Editing a minibinder against endoribonuclease YbeY

The target was YbeY from Tissierellia: MLVLIDQRNDSFPLEEKYFNQIEKAISMSLKMAGYGDDYEFSFSIVDEDEIRELNRDYRENDSITDVLSFPLYEREDIPAQGMLGDIVICAKRAKEQSEEFGHSYEREIVYLTVHSVLHLLGYDHEEDDEKSEMRQIEKSIMKELGVFK

The starting binder had 64 residues: MITAKFQYKDYFVEVEQLDKYNNKIYIFDKDGNLVATYLYVQKNALARAQLDFIKEVIDELEKQ

Here is the predicted structure of the unmutated complex.
Amino acid sequence: MLVLIDQRNDSFPLEEKYFNQIEKAISMSLKMAGYGDDYEFSFSIVDEDEIRELNRDYRENDSITDVLSFPLYEREDIPAQGMLGDIVICAKRAKEQSEEFGHSYEREIVYLTVHSVLHLLGYDHEEDDEKSEMRQIEKSIMKELGVFK
Amino acid sequence: MITAKFQYKDYFVEVEQLDKYNNKIYIFDKDGNLVATYLYVQKNALARAQLDFIKEVIDELEKQ
Repeated sequence: MLVLIDQRNDSFPLEEKYFNQIEKAISMSLKMAGYGDDYEFSFSIVDEDEIRELNRDYRENDSITDVLSFPLYEREDIPAQGMLGDIVICAKRAKEQSEEFGHSYEREIVYLTVHSVLHLLGYDHEEDDEKSEMRQIEKSIMKELGVFK
Repeated sequence: MITAKFQYKDYFVEVEQLDKYNNKIYIFDKDGNLVATYLYVQKNALARAQLDFIKEVIDELEKQ
């Protein structure tokens, strides 16, 4: 498993000791979704202006969001190995959400990472609720990581 | 700050983020010798092109 972490935010820099937690989150998400570990990811933490530009330029939505995921494949076309896509997290939105939910910024980053990996694997929650396959896998991954303690 | 450490084929890679736009890429062989460095300009947050670049230069090194 290969992930390039790119910290492009000034607001809430993530300490280097948490990069291993991001890598663990990605690896656990792959494992629990039934995949091997021979995948590659681009992972970026950005400020509001940069994620707004990406959202506008790639999704035709000129607004700030907490995360953008850029998959390379539909679920049925996922190869046995190689690049799966990009994960982009807005640091300030993650911080605001952590405060709303009552947990640390770093725990919110881990959650958004797990969520994004499942999206890159083609999981879809458009018609889903708390009992959806994606939501249940997310909960299981987060429990195994132990970050919500 | 070092933002990535990984192995590709018989090489080890470290990426140092110098600032928002500039990364320095270090490539080491199996014996730990530094065999190449690159300055990579990261234009935006979509970093998959940097991974492709790293693989490309290592594939060229392997041909030697």

The site ran along the target's first strand, L2 to Q7, and across the neighbouring sheet toward F70 and D86, with many acidic side chains nearby. The binder laid its own first strand alongside, while a loop and helix covered the sheet. All structures and binding changes here were computed, and none was checked by measurement. Each mutant was compared with the parent, the best design up to that point.

The first mutant, A45→L with R48→Q, gave a predicted loss. In the parent, loop residue A45 sat against target E50 and V88, and helix residue R48 lay along L72 and M83 with a salt bridge to D86. The mutant had no reliable pose, but crowding by leucine or the missing charge could have hurt.

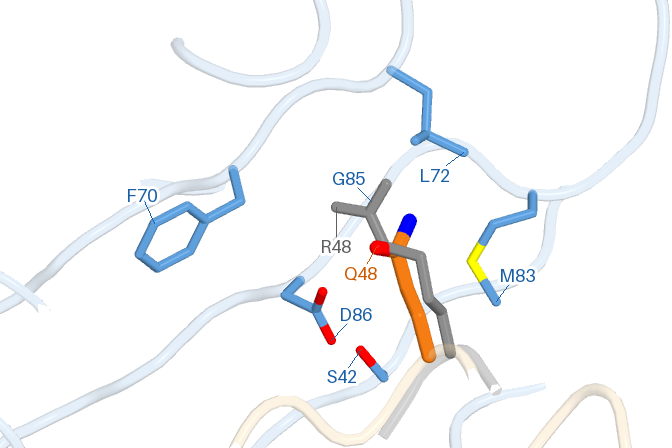
R48→Q near target L72, M83 and D86, with the old side chain gray, the new one orange and target residues blue. Dashes in these pictures mark polar contacts in a single prediction; a bond that most other predictions lack is treated as absent in the text.

Combining Q17→R, Q42→F, N44→R and A45→G left predicted binding about level. In the binder's loop, R44 reached target E53 and F42 leaned on D6 and R8, while G45 traded alanine's contacts for a backbone hydrogen bond to R8. On the second strand, R17 lost glutamine's bond to target D6. These changes may have cancelled, and the parent stayed.

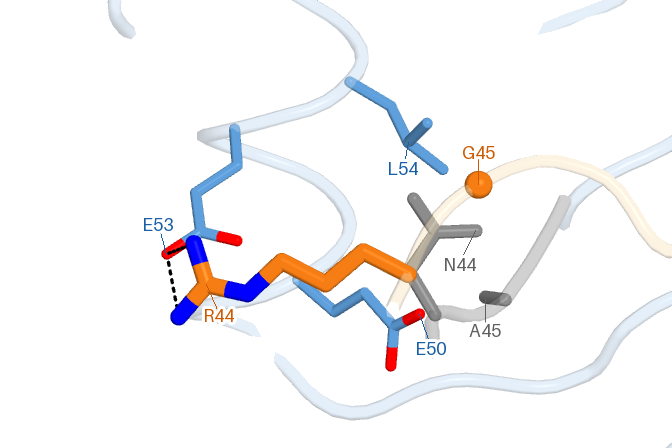
A45→G and N44→R near target E50, E53 and L54, with the old binder laid onto the new pose.

A predicted loss followed T3→Q, A45→L, L46→W and R48→Y. Binder T3 had touched target F19, and L46 had nestled among L54, Y58, F70 and D86. With no dependable pose, extra bulk in the loop and removal of the arginine were only suspects.

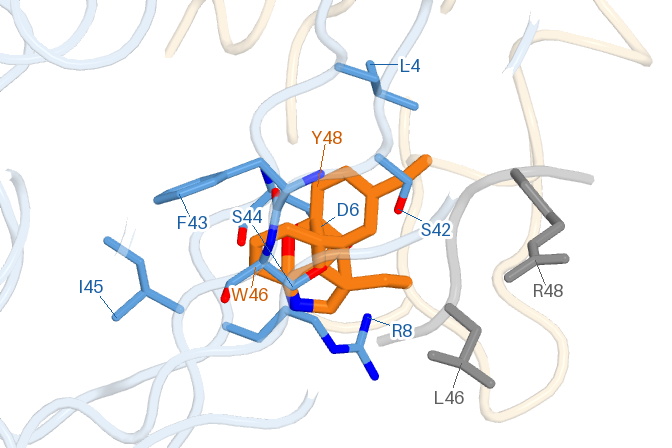
R48→Y and L46→W overlaid on the earlier pose, with target D6, R8, S42 and S44.

T3→M, N44→D, R48→Y and K55→N also produced a predicted loss. The binder gave up the positive charges that had paired with target D86 and E40, and added an acid near E50. That was plausibly a poor match for an acidic surface, though the mutant could not be placed with confidence.

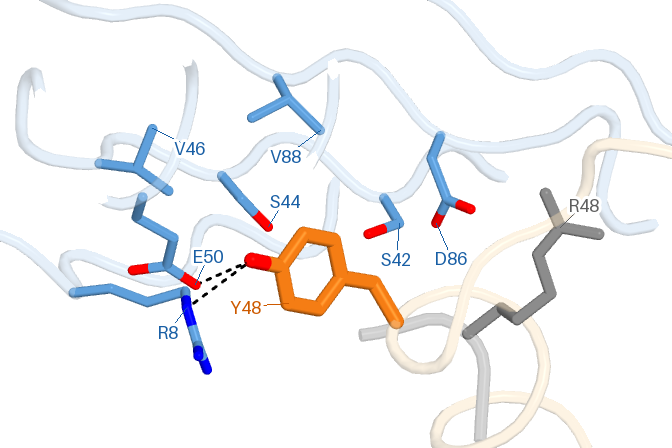
R48→Y with target S42, S44, E50 and D86.

For K43→D with R48→W, the result was a predicted loss and an uncertain pose. Loop residue K43 had only grazed target R8, so suspicion fell more on position 48, where tryptophan offered a broad surface but no charge for D86.

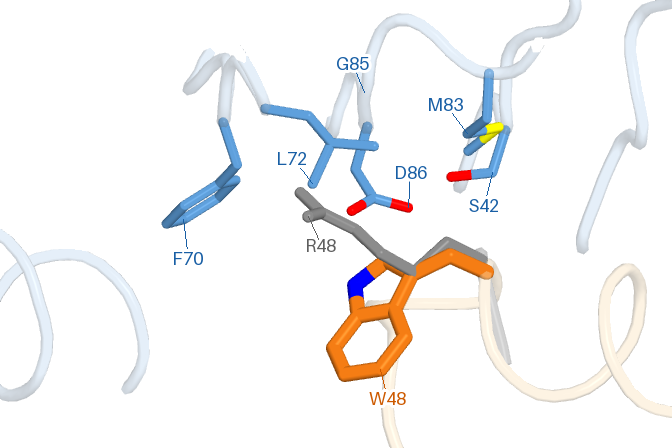
R48→W beside target F70, L72, M83 and D86.

I2→L with K43→M made no clear predicted difference. Both were peripheral in the parent, I2 brushing target E16 and F19 and K43 brushing R8. The mutant's pose was unreliable, which made this weak evidence of tolerance, and neither edit was kept.

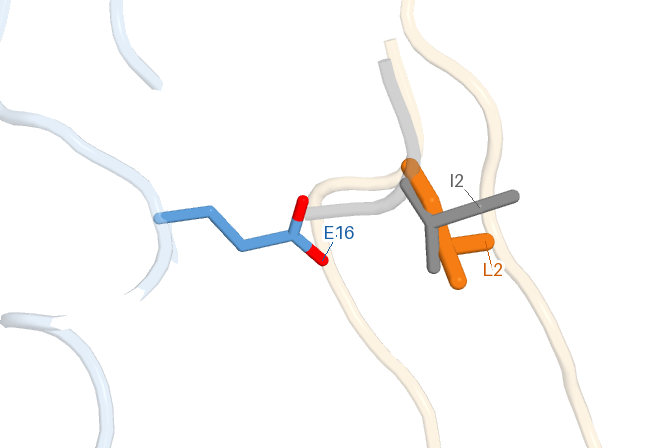
I2→L near target E16.

A4→S with F6→Q brought a predicted gain and became the parent. Both lay on the binder's first strand. Where alanine had rested against target L4, serine hydrogen bonded to the backbone of V3 and I5. Glutamine kept phenylalanine's contact with target L2 and added a hydrogen bond to E23. An exposed strand edge offers free backbone groups, which may have suited serine, but the two edits shared the credit.

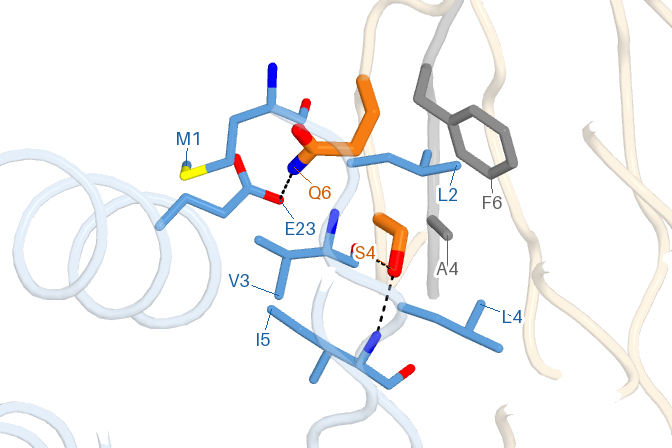
F6→Q and A4→S along target L2 to I5, with E23.

K20→R with R48→I gave a predicted loss. Binder K20, in a loop, had lain against target R8, and R48 against L72 and M83. No trustworthy pose emerged. Isoleucine's failure to stand in hinted that a nonpolar side chain was not enough at 48, although K20→R clouded the comparison.

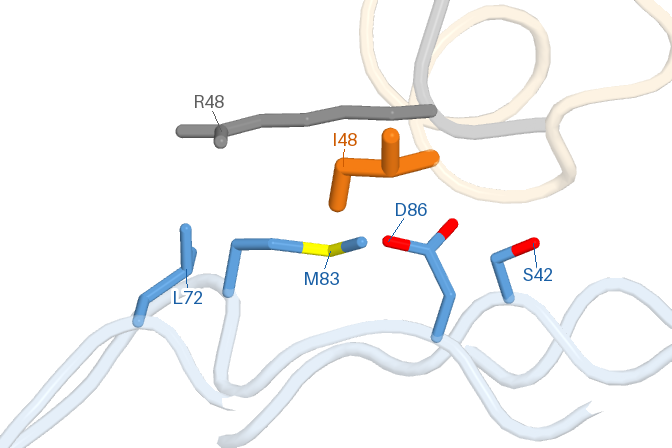
R48→I overlaid on the earlier pose, beside target L72, M83 and D86.

A45→G alone gave a large predicted gain and was carried forward. Alanine had touched target V88 and made backbone hydrogen bonds to S44 and E50, whereas glycine bonded to R8 and E50. Elsewhere, binder K20 picked up a salt bridge to D10. Glycine takes little room and allows unusual backbone angles, so it probably let the loop settle better. That reading also fitted the losses in both mutants with leucine here, while companion edits may have masked glycine's benefit earlier.

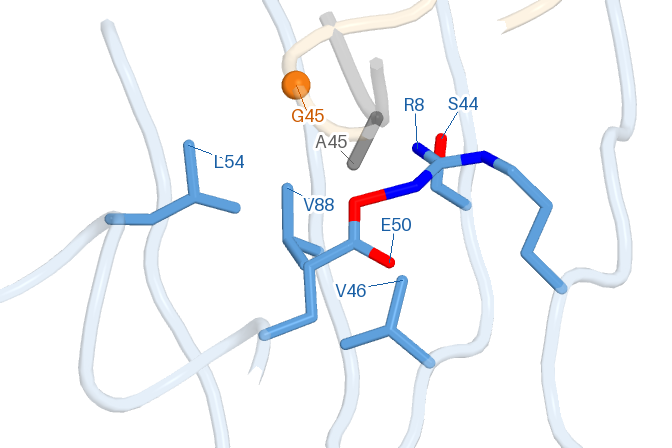
A45→G among target R8, S44, E50 and V88.

S4→A with I54→V caused a large predicted loss and left no credible pose. Alanine lacked the hydroxyl that could bond to the target's backbone at I5, while helix residue I54 had scarcely reached target L4. This pointed toward serine, though valine might have loosened the binder's own core.

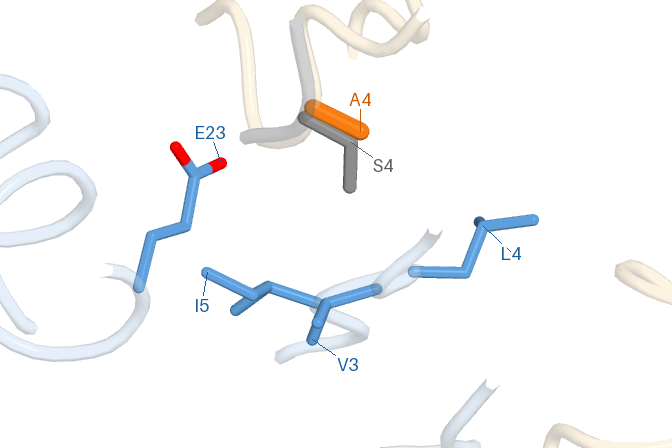
S4→A beside target V3, L4 and I5.

Q17→R with N44→R yielded a predicted gain, and both were kept. R17 retained the hydrogen bond to the backbone of target Q7, added another at N9 and paired with D10. R44 exchanged asparagine's contact with E50 for a salt bridge to E53. Long positive side chains seemed to suit the acidic rim. The earlier level mutant had carried both arginines and G45, so its Q42→F may have held it back, though its parent differed too.

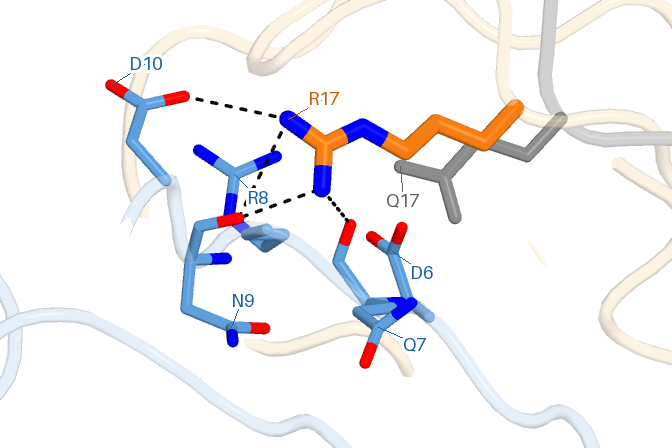
Q17→R beside target Q7, N9 and D10.

K20→R with Y21→D led to a large predicted loss. K20 had formed salt bridges with target D10 and D47, and Y21 had lightly touched R8, but neither replacement held a steady contact. Since arginine preserved the charge, its shape or the new acid next door may have disturbed the loop.

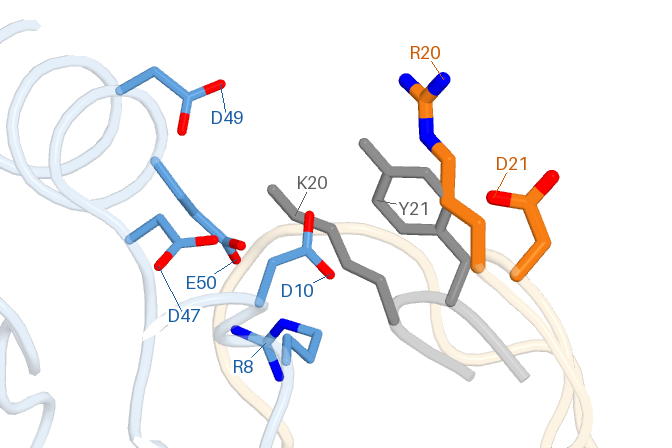
K20→R and Y21→D near target R8, D10 and D47.

T3→I, Q6→F, L18→I and N23→R together made a predicted gain and formed the next parent. On the third strand, R23 turned asparagine's hydrogen bond with target D6 into a salt bridge and also bonded to the backbone of Q7. I3 shifted from target I5 and F19 to D6 and Q7. The restored F6 gave up the bond to E23 and covered L2 and L4, suggesting that glutamine had been dispensable. Position 18 had no lasting target contact before or after. No single edit could be credited.

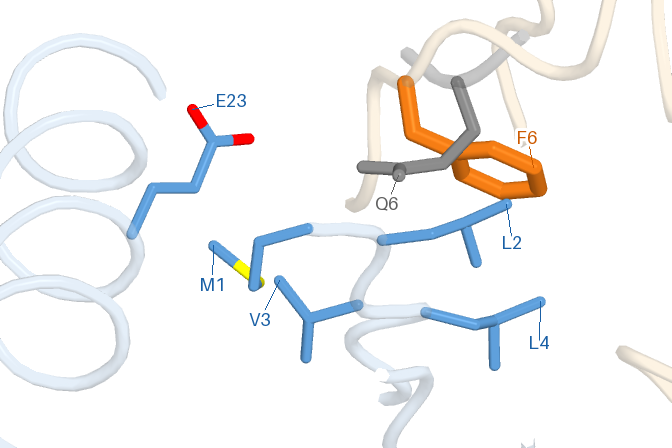
Q6→F beside target L2, V3, L4 and E23.

With I3→L, Q42→L, L46→M and Q50→F came a large predicted loss. The first three kept their neighbours and reached target F19, R8 and Y58, respectively. In the helix, F50 still touched target L4 but lacked glutamine's hydrogen bond to D6. Wider contact did not help, perhaps because nonpolar groups now flanked that aspartate.

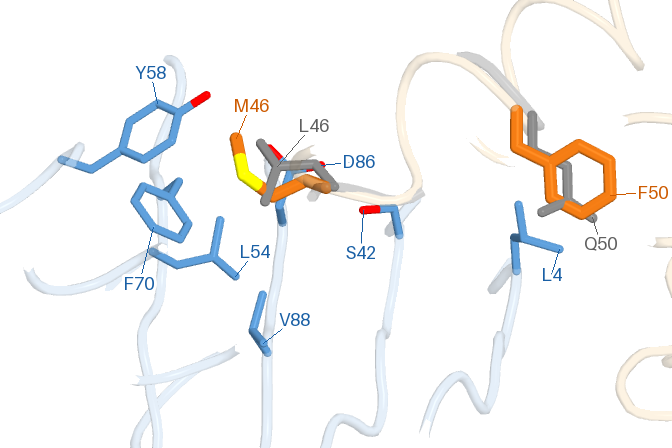
L46→M and Q50→F with target L4, Y58, F70 and D86.

The mutant carrying F6→Y, R17→K, L46→N and Q50→W showed a large predicted loss. It added polarity where the binder had met target L2, L4 and F70, shortened the side chain bonding to Q7 and N9, and replaced a partner of D6 with a bulky ring. Without a reliable pose, the causes could not be separated.

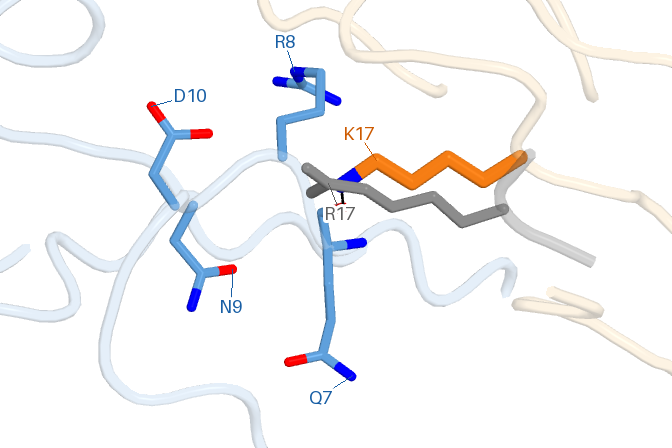
R17→K near target Q7, R8, N9 and D10.

R23→E by itself produced a large predicted loss. The salt bridge to target D6 and the hydrogen bond to Q7 vanished, and glutamate put a negative charge close to D6. Repulsion in place of attraction was the likely cause.

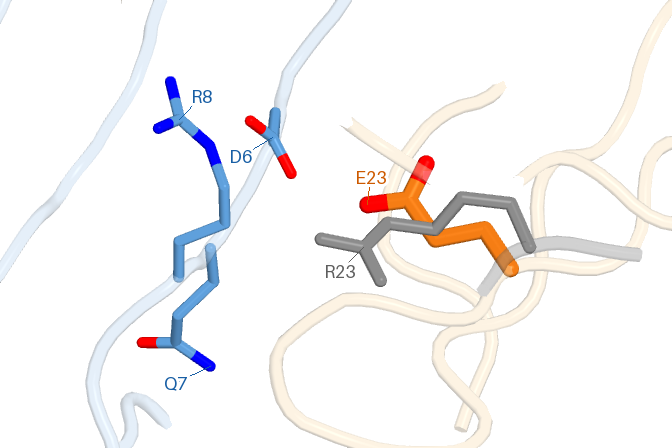
R23→E beside target D6, Q7 and R8.

The single edit Q50→M also meant a large predicted loss. Methionine touched target L4 and D6 but did not replace glutamine's hydrogen bond, and binder R23 now lay near the like charge of R8. As with the phenylalanine and tryptophan mutants, size apparently could not substitute for the amide.

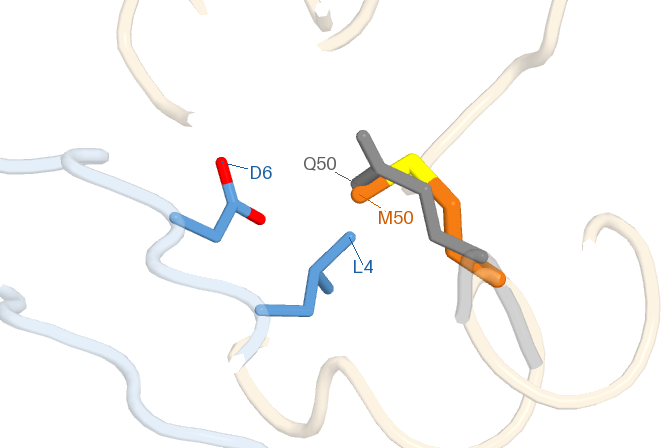
Q50→M between target L4 and D6.

Q42→H resulted in a large predicted loss. Glutamine had rested against target D6, whereas histidine met R8, and binder K20 and Y21 lost their contacts with that arginine. Phenylalanine and leucine here had also reached R8 in mutants that did not improve, so encroaching on it may have been costly. The contacts alone did not explain so large a drop.

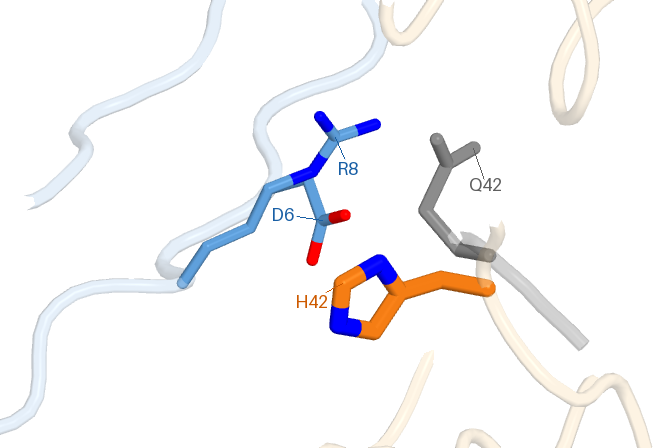
Q42→H near target D6 and R8.

The best design overall carried T3→I, A4→S, Q17→R, L18→I, N23→R, N44→R and A45→G. It showed a large predicted gain over the start, with a confidently modelled interface.

Its sequence was: MIISKFQYKDYFVEVERIDKYNRKIYIFDKDGNLVATYLYVQKRGLARAQLDFIKEVIDELEKQ

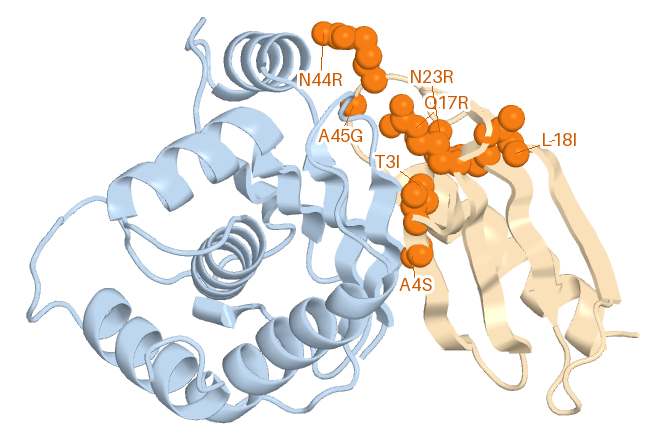
The final complex, with the target pale blue, the binder pale orange and side chains that differ from the start as orange spheres.

The predictions favored a binder that matched the target's exposed strand and answered its acids. Along the strand, that meant a small hydrogen-bonding serine at binder position 4 and nonpolar F6 and L51 over target L2 and L4. In the loop, it meant glycine at 45, with L46 against target F70. Around target D6, the preferred set was a positive R23 with glutamines at 42 and 50. Single edits supported the choices at 23, 42, 45 and 50 most directly.

Evidence from combined edits favored R17 by the target's backbone at Q7 and N9, K20 by D10 and D47, R44 by D49 and E53, and R48 across L72, M83 and D86, with K55 facing E40. The predictions argued against acids facing this acidic surface, bulk at 45, nonpolar replacements for the glutamines beside D6, and giving up the arginine at 48.